# Nanobody mutations against a TonB C-terminal domain

The target was a TonB C-terminal domain-containing protein from Gammaproteobacteria, and the binder was a 116-residue nanobody (VHH).

Target sequence: MLERTQRPRRKFISASTKEYKYASYMDAWRRKVERVGNLNYPKEAKRLNLSGSLRLDVALNKDGTINEITLRKSSGEKLLDDAAIKIVELAAPFSPFPENIENQVDVLHILRTWQFINNRSFR

Starting nanobody: QVQLVESGGGLVRTGGSLRLSCAASGSSVSFYFAKWYRQAPGLQREWIATIFSDGTTRYASSVEGRFTGSRENEETVYLYLNNLEPEDTAVYYCEVLVVGSTRLYWGQGTQVTVSS

A model of the two together, with the target as the first chain:
Amino acid sequence: MLERTQRPRRKFISASTKEYKYASYMDAWRRKVERVGNLNYPKEAKRLNLSGSLRLDVALNKDGTINEITLRKSSGEKLLDDAAIKIVELAAPFSPFPENIENQVDVLHILRTWQFINNRSFR
Amino acid sequence: QVQLVESGGGLVRTGGSLRLSCAASGSSVSFYFAKWYRQAPGLQREWIATIFSDGTTRYASSVEGRFTGSRENEETVYLYLNNLEPEDTAVYYCEVLVVGSTRLYWGQGTQVTVSS
Repeated sequence: MLERTQRPRRKFISASTKEYKYASYMDAWRRKVERVGNLNYPKEAKRLNLSGSLRLDVALNKDGTINEITLRKSSGEKLLDDAAIKIVELAAPFSPFPENIENQVDVLHILRTWQFINNRSFR
Repeated sequence: QVQLVESGGGLVRTGGSLRLSCAASGSSVSFYFAKWYRQAPGLQREWIATIFSDGTTRYASSVEGRFTGSRENEETVYLYLNNLEPEDTAVYYCEVLVVGSTRLYWGQGTQVTVSS
């Protein structure tokens, strides 16, 4: 197992991020996760009519693979929290960083609140 | 701190089977998902299976149909290796994302050697 000996350059972005290169990357990432989540919407959440929201911090490596996943705020329902994390894992790997990000960032943290709405929509 | 221990590796003949396990040492933890990887000398680490907390699984095409992952309980996952071939020779690792943790944990690996 390789041990990391340098501190990676980390950048944190969210829906409030205005710089175009990061906002553009996050938008593409969001669309993929939403697509996968709606295709893989948790059946038990549908059956139980569960709705809720949670906040994830998904850290990506330059090649689009997952570095870390952190549950920043729970929905209060383990079923929904687990489902959101599963959806992110199913959607991985994501697009490699474009060159203008790759040159500056080793790990990109994307913070987003995800919602399970009306037992049929993930966004 | 969580420590993961892979076990169940060994020497088997072509066509043989093994059961690998990945378990937390010394404490009870739950995982969001567990992944199995393998690495042969001089090659890049290869993802082979993912086991989610709801029991669902995904497999790399190289092992689908021969390997089966399962969750035994909250802190132990297995990987059943069937119809083993010499090219399956590698160190097998598990990686988990533990409930309540921001980190992915890795074990030390377990050696699988498949002879003719």

The target's site combined a helical surface (N40, K78, D82, I85, K86, E89 and L90) with a strand running from N67 to L71 and the loop residue I66. The nanobody's CDR1 and CDR2 faced mainly the helical surface, while CDR3 met the strand. Numbering is sequential along each chain and follows no antibody scheme.

Every structure and effect on binding described here came from computation, not experiment. Each trial was built on, and compared with, the best design so far, called the parent sequence.

## Y32S

With Y32S, the nanobody was predicted to rank far below the parent sequence as a binder. The CDR1 tyrosine had rested against target D82 and I85, and the serine variant could not be placed reliably on the target. Serine kept a hydroxyl but probably lacked the reach and surface to cover this patch.

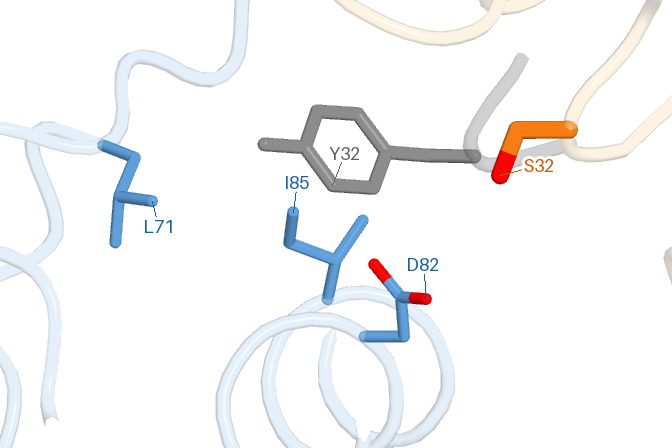
Y32S near target L71, D82 and I85, with the old side chain gray, the new one orange and target residues blue. In every panel, a dashed line is a polar contact in that particular model; the text goes by what most predictions agree on, which may be fewer bonds.

## T102L

T102L shifted predicted binding sharply for the worse. The threonine in CDR3 had lain against target T70, whereas leucine left the binding mode uncertain. A longer side chain without a hydroxyl may have suited this polar strand residue poorly.

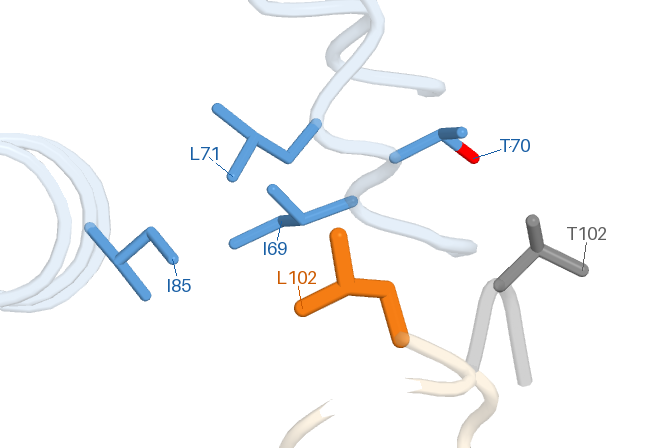
T102L near target I69, T70, L71 and I85.

## R58Y

Predicted affinity increased following R58Y. Both arginine and tyrosine at this CDR2 position contacted target L90. A flat aromatic ring plausibly made a better cover for leucine than a flexible, charged chain, especially near the positive target K86. R58Y was carried forward.

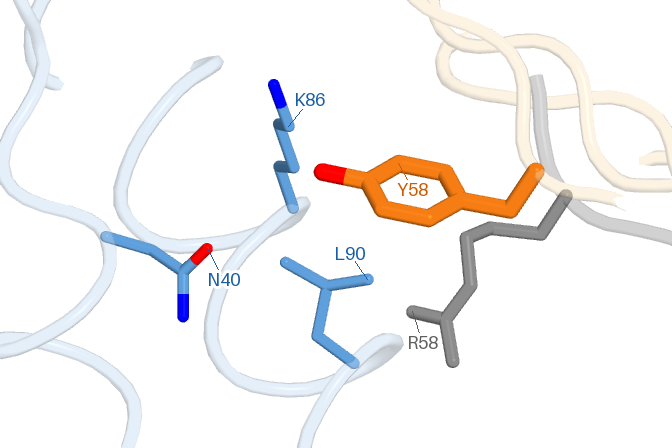
R58Y near target N40, K86 and L90.

## Y32M/F33Y

The Y32M/F33Y variant was dropped, with far poorer predicted binding. In the parent sequence, Y32 covered target D82 and I85, and F33 covered I85 and E89. No dependable complex emerged once one ring was removed and the other gained a hydroxyl. The two effects could not be separated.

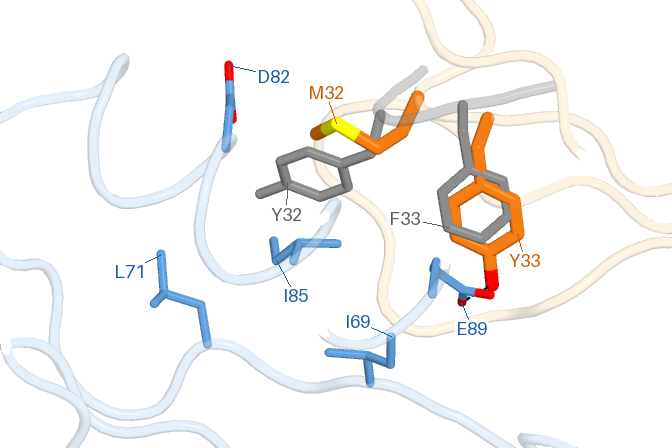
Y32M/F33Y near target I69, L71, D82, I85 and E89.

## Y32G

Against the parent sequence, Y32G was expected to bind much more weakly. Glycine removed the whole side chain that had met target D82 and I85, and the nanobody's placement became unreliable. Added flexibility in CDR1 may have compounded the loss.

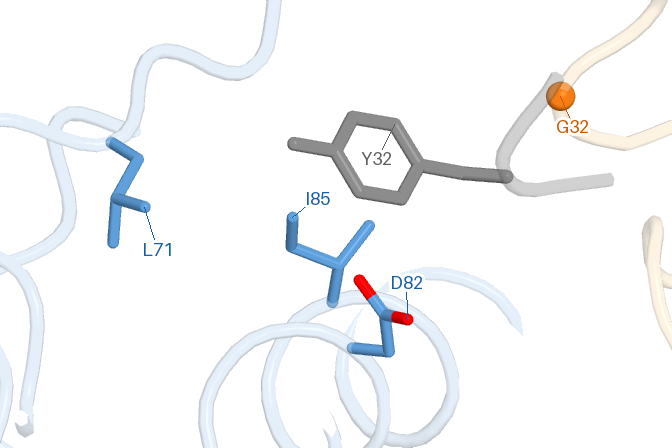
Y32G near target L71, D82 and I85.

## S101D

S101D read as a large loss in predicted affinity. This CDR3 serine had only grazed target I69, yet the aspartate variant had no convincing fit to the target. So slight a contact did not explain the result, though an unfavorable negative charge near the strand bearing target E68 was one possibility.

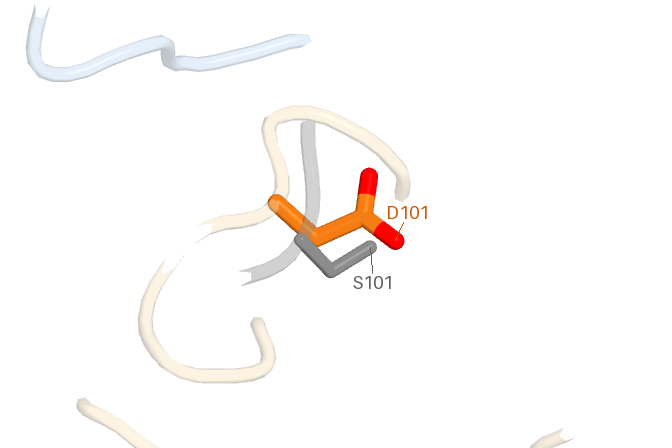
S101D, with the variant laid onto the earlier design's pose and no target residue close enough to be drawn.

## F52Y

With F52Y, the nanobody was predicted to fall far below the parent sequence. F52 in CDR2 had nestled against target K86, E89 and L90, and adding a hydroxyl left no trustworthy binding mode. The ring may have sat too snugly for an extra polar atom.

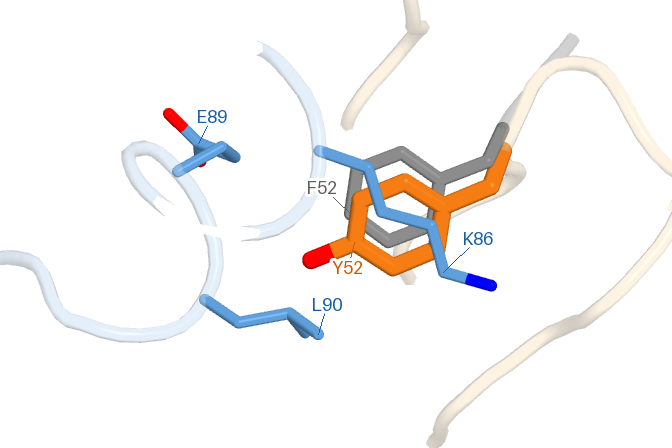
F52Y, laid onto the earlier design's pose, near target K86, E89 and L90.

## T102E

T102E moved predicted binding in a strongly unfavorable direction. In the parent sequence, T102 contacted target T70 and formed a hydrogen bond between its own backbone and that of target I69. The glutamate variant could not be positioned with confidence, perhaps because its long acidic side chain came close to target E68.

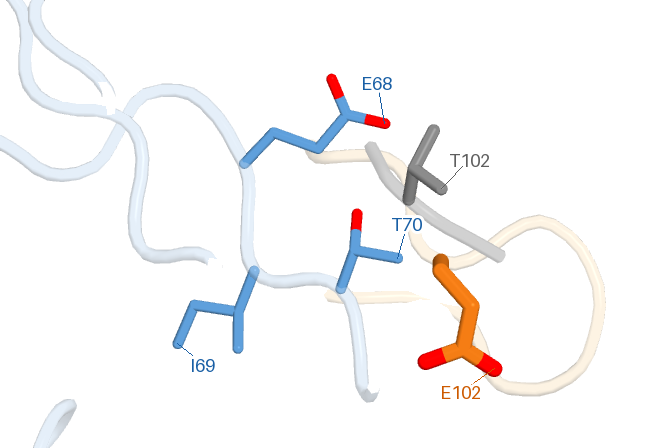
T102E near target E68, I69 and T70.

## F33S/S101N

Computed affinity decreased greatly following F33S/S101N. Nanobody F33 had covered target I85 and E89, while S101 had only brushed I69, and the double mutant gave no reliable complex. Losing the ring was a plausible cause, but neither mutation was tested alone.

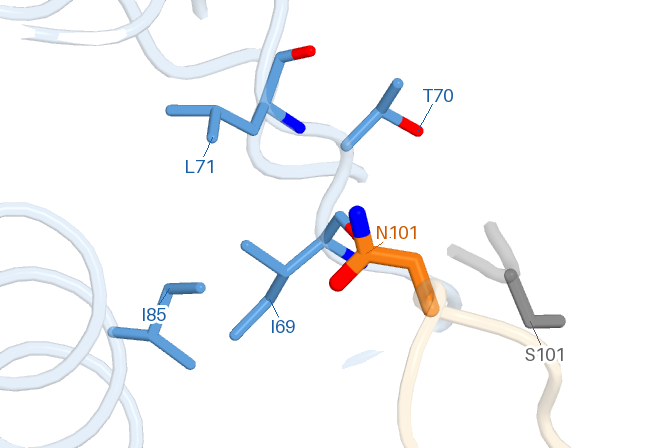
S101N from the double mutant, near target I69, T70, L71 and I85.

## Y32W

The Y32W variant was set aside as a much poorer predicted binder. Replacing the tyrosine beside target D82 and I85 with a larger ring system left the pose in doubt. Aromatic character alone was apparently insufficient, and tryptophan may have been the wrong shape.

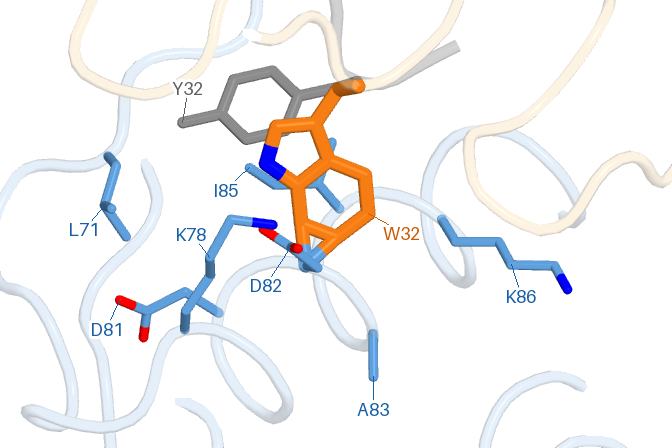
Y32W near target L71, K78, D81, D82, A83, I85 and K86.

## Y58L

Compared with the parent sequence, Y58L was predicted to bind far more weakly. Tyrosine had lain against target L90, which leucine hardly reached. A new contact between nanobody T56 and target K86 did not compensate. Since both arginine and tyrosine had reached L90, length seemed to matter here, beyond hydrophobicity.

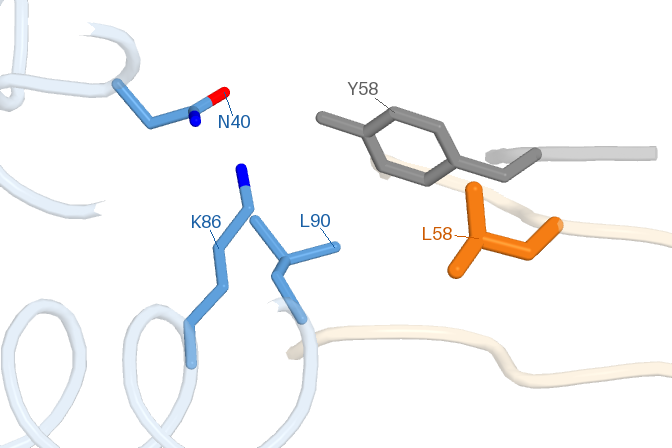
Y58L near target N40, K86 and L90.

## T102S

T102S came out as a probable gain in predicted affinity. Like threonine, serine contacted target T70 and kept the backbone hydrogen bond to I69. The unchanged contacts did not explain the gain, although shedding a methyl group while keeping the hydroxyl may have eased the fit against the strand. T102S joined R58Y in the parent sequence.

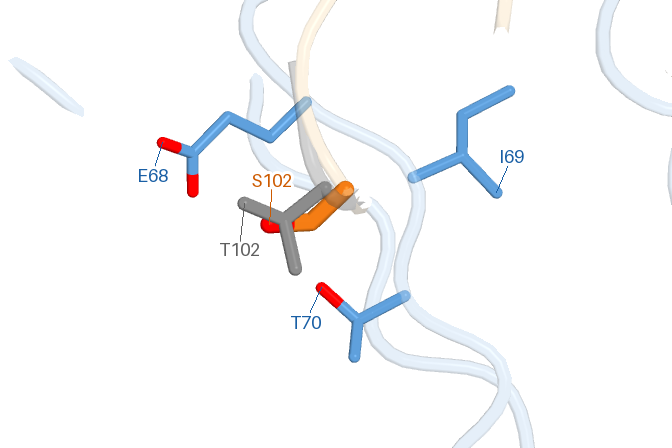
T102S near target E68, I69 and T70.

## Y32F

With Y32F, the nanobody ranked far below the parent sequence in predicted binding. Phenylalanine still lay against target D82 and I85, but the hydrogen bond from nanobody S53 to D82 disappeared. The tyrosine hydroxyl may therefore have helped organize the polar contacts around D82.

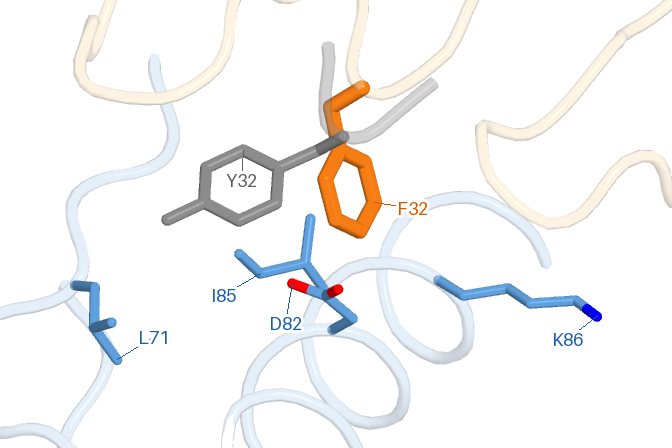
Y32F near target L71, D82, I85 and K86.

## S102Y

S102Y shifted predicted binding unfavorably. Tyrosine spread across target I69, T70 and L71, but the backbone hydrogen bond that serine had made with I69 was lost. Broader side-chain contact apparently did not make up for that direct link to the strand.

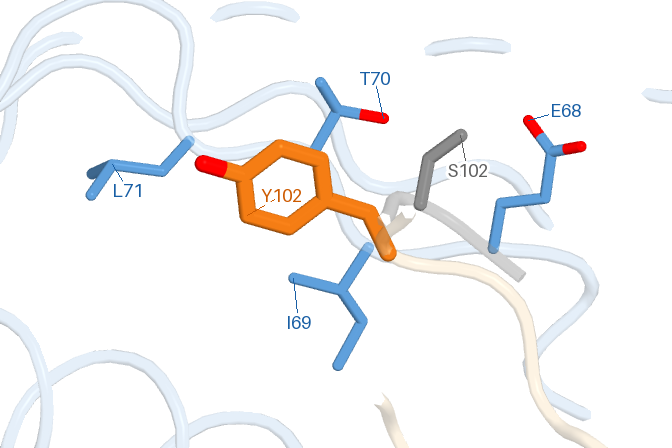
S102Y near target E68, I69, T70 and L71.

## F33I

Predicted affinity fell steeply following F33I. Phenylalanine had spanned target I85 and E89, and with isoleucine no binding mode was well supported. The branched side chain was still hydrophobic but probably could not replace the broad, flat ring.

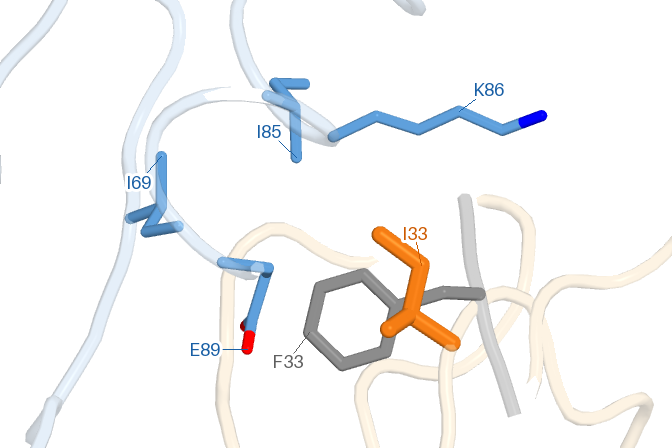
F33I near target I69, I85, K86 and E89.

## S101R/L104F

The S101R/L104F variant was kept as a better predicted binder. In CDR3, F104 settled against target I66 and N67, which leucine had only skimmed, while R101 stayed as marginal to I69 as serine had been. The larger ring may have helped, as may a positive charge in the vicinity of target E68. Neither could be credited alone, and both entered the parent sequence.

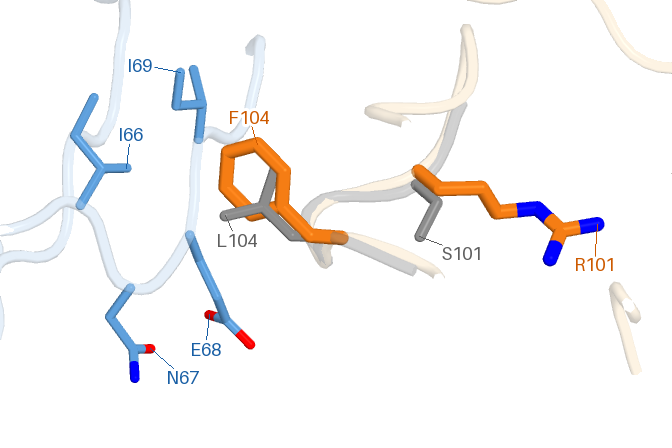
S101R/L104F near target I66, N67, E68 and I69.

## R103Q

R103Q and the parent sequence were predicted to bind about equally. Arginine and glutamine at this CDR3 position each made only glancing contact with target E68, so the charge seemed to contribute little. R103 was retained.

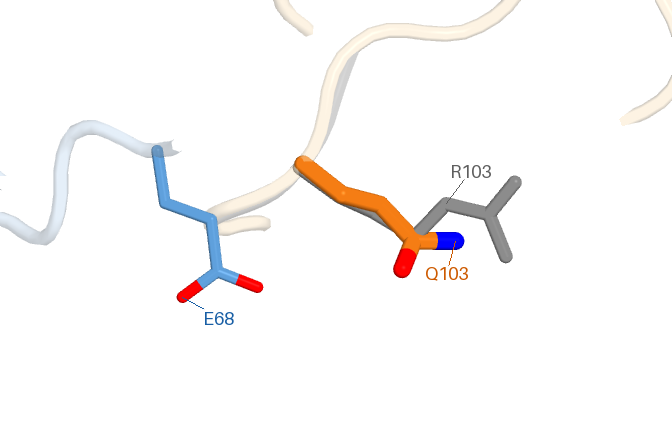
R103Q near target E68.

## F33D

F33D registered as a large loss in predicted affinity. The ring against target I85 and E89 gave way to a short acidic side chain, and the complex could not be modelled with confidence. Lost nonpolar surface and repulsion from E89 were both plausible causes.

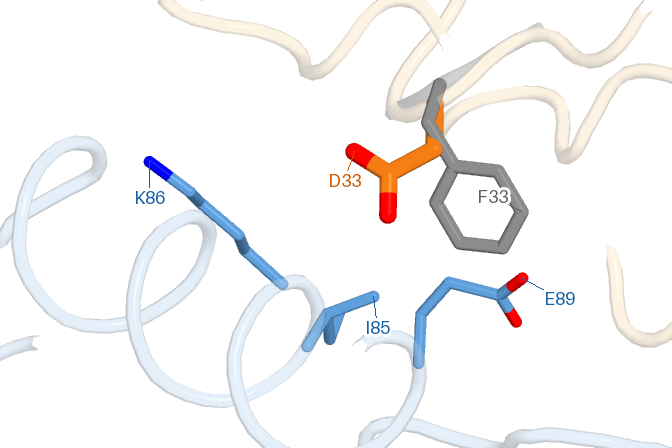
F33D, laid onto the earlier design's pose, near target I85, K86 and E89.

## The final design

The best design carried R58Y/S101R/T102S/L104F. It was predicted to bind far better than the starting nanobody, and its interface was modelled with confidence.

Final nanobody: QVQLVESGGGLVRTGGSLRLSCAASGSSVSFYFAKWYRQAPGLQREWIATIFSDGTTYYASSVEGRFTGSRENEETVYLYLNNLEPEDTAVYYCEVLVVGRSRFYWGQGTQVTVSS

In this complex, S102 kept its backbone hydrogen bond to target I69, contacted E68 and hydrogen-bonded to T70. The unmutated framework residue E74 also formed a salt bridge with target K78.

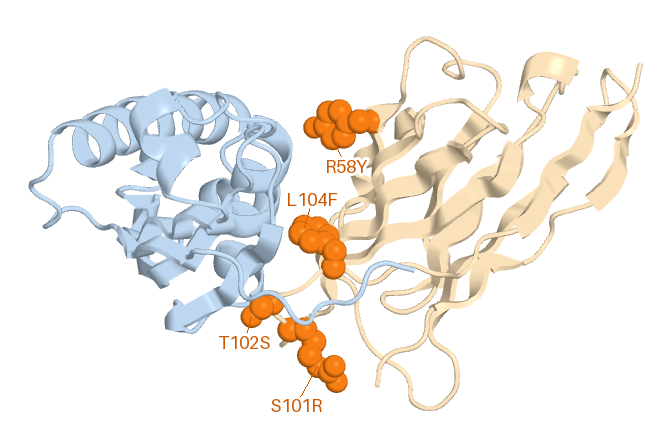
The whole final complex, with the target pale blue, the nanobody pale orange and side chains differing from the start as orange spheres.

## What the predictions favored at this site

On the helical surface, the predictions favored specific aromatic side chains: nanobody Y32 against target D82 and I85, F33 against I85 and E89, F52 against K86, E89 and L90, and Y58 against L90. Every variant that replaced one of these fared much worse, even when only a hydroxyl was added at 52 or removed at 32. Around the rings, nanobody K35 paired with target E89, S53 with D82, and D54 and T56 with K86. These polar partners, like L97 against target I69, were never varied.

Along the strand, the predictions favored a small hydroxyl-bearing residue at nanobody position 102, preferably serine, with its backbone bonded to target I69. They also favored R101 and F104 as a pair, with the ring against target I66 and N67, while position 103 accepted arginine or glutamine. The changes to avoid were replacements of the four helix-facing aromatics, aspartate at 101, and leucine, glutamate or tyrosine at 102.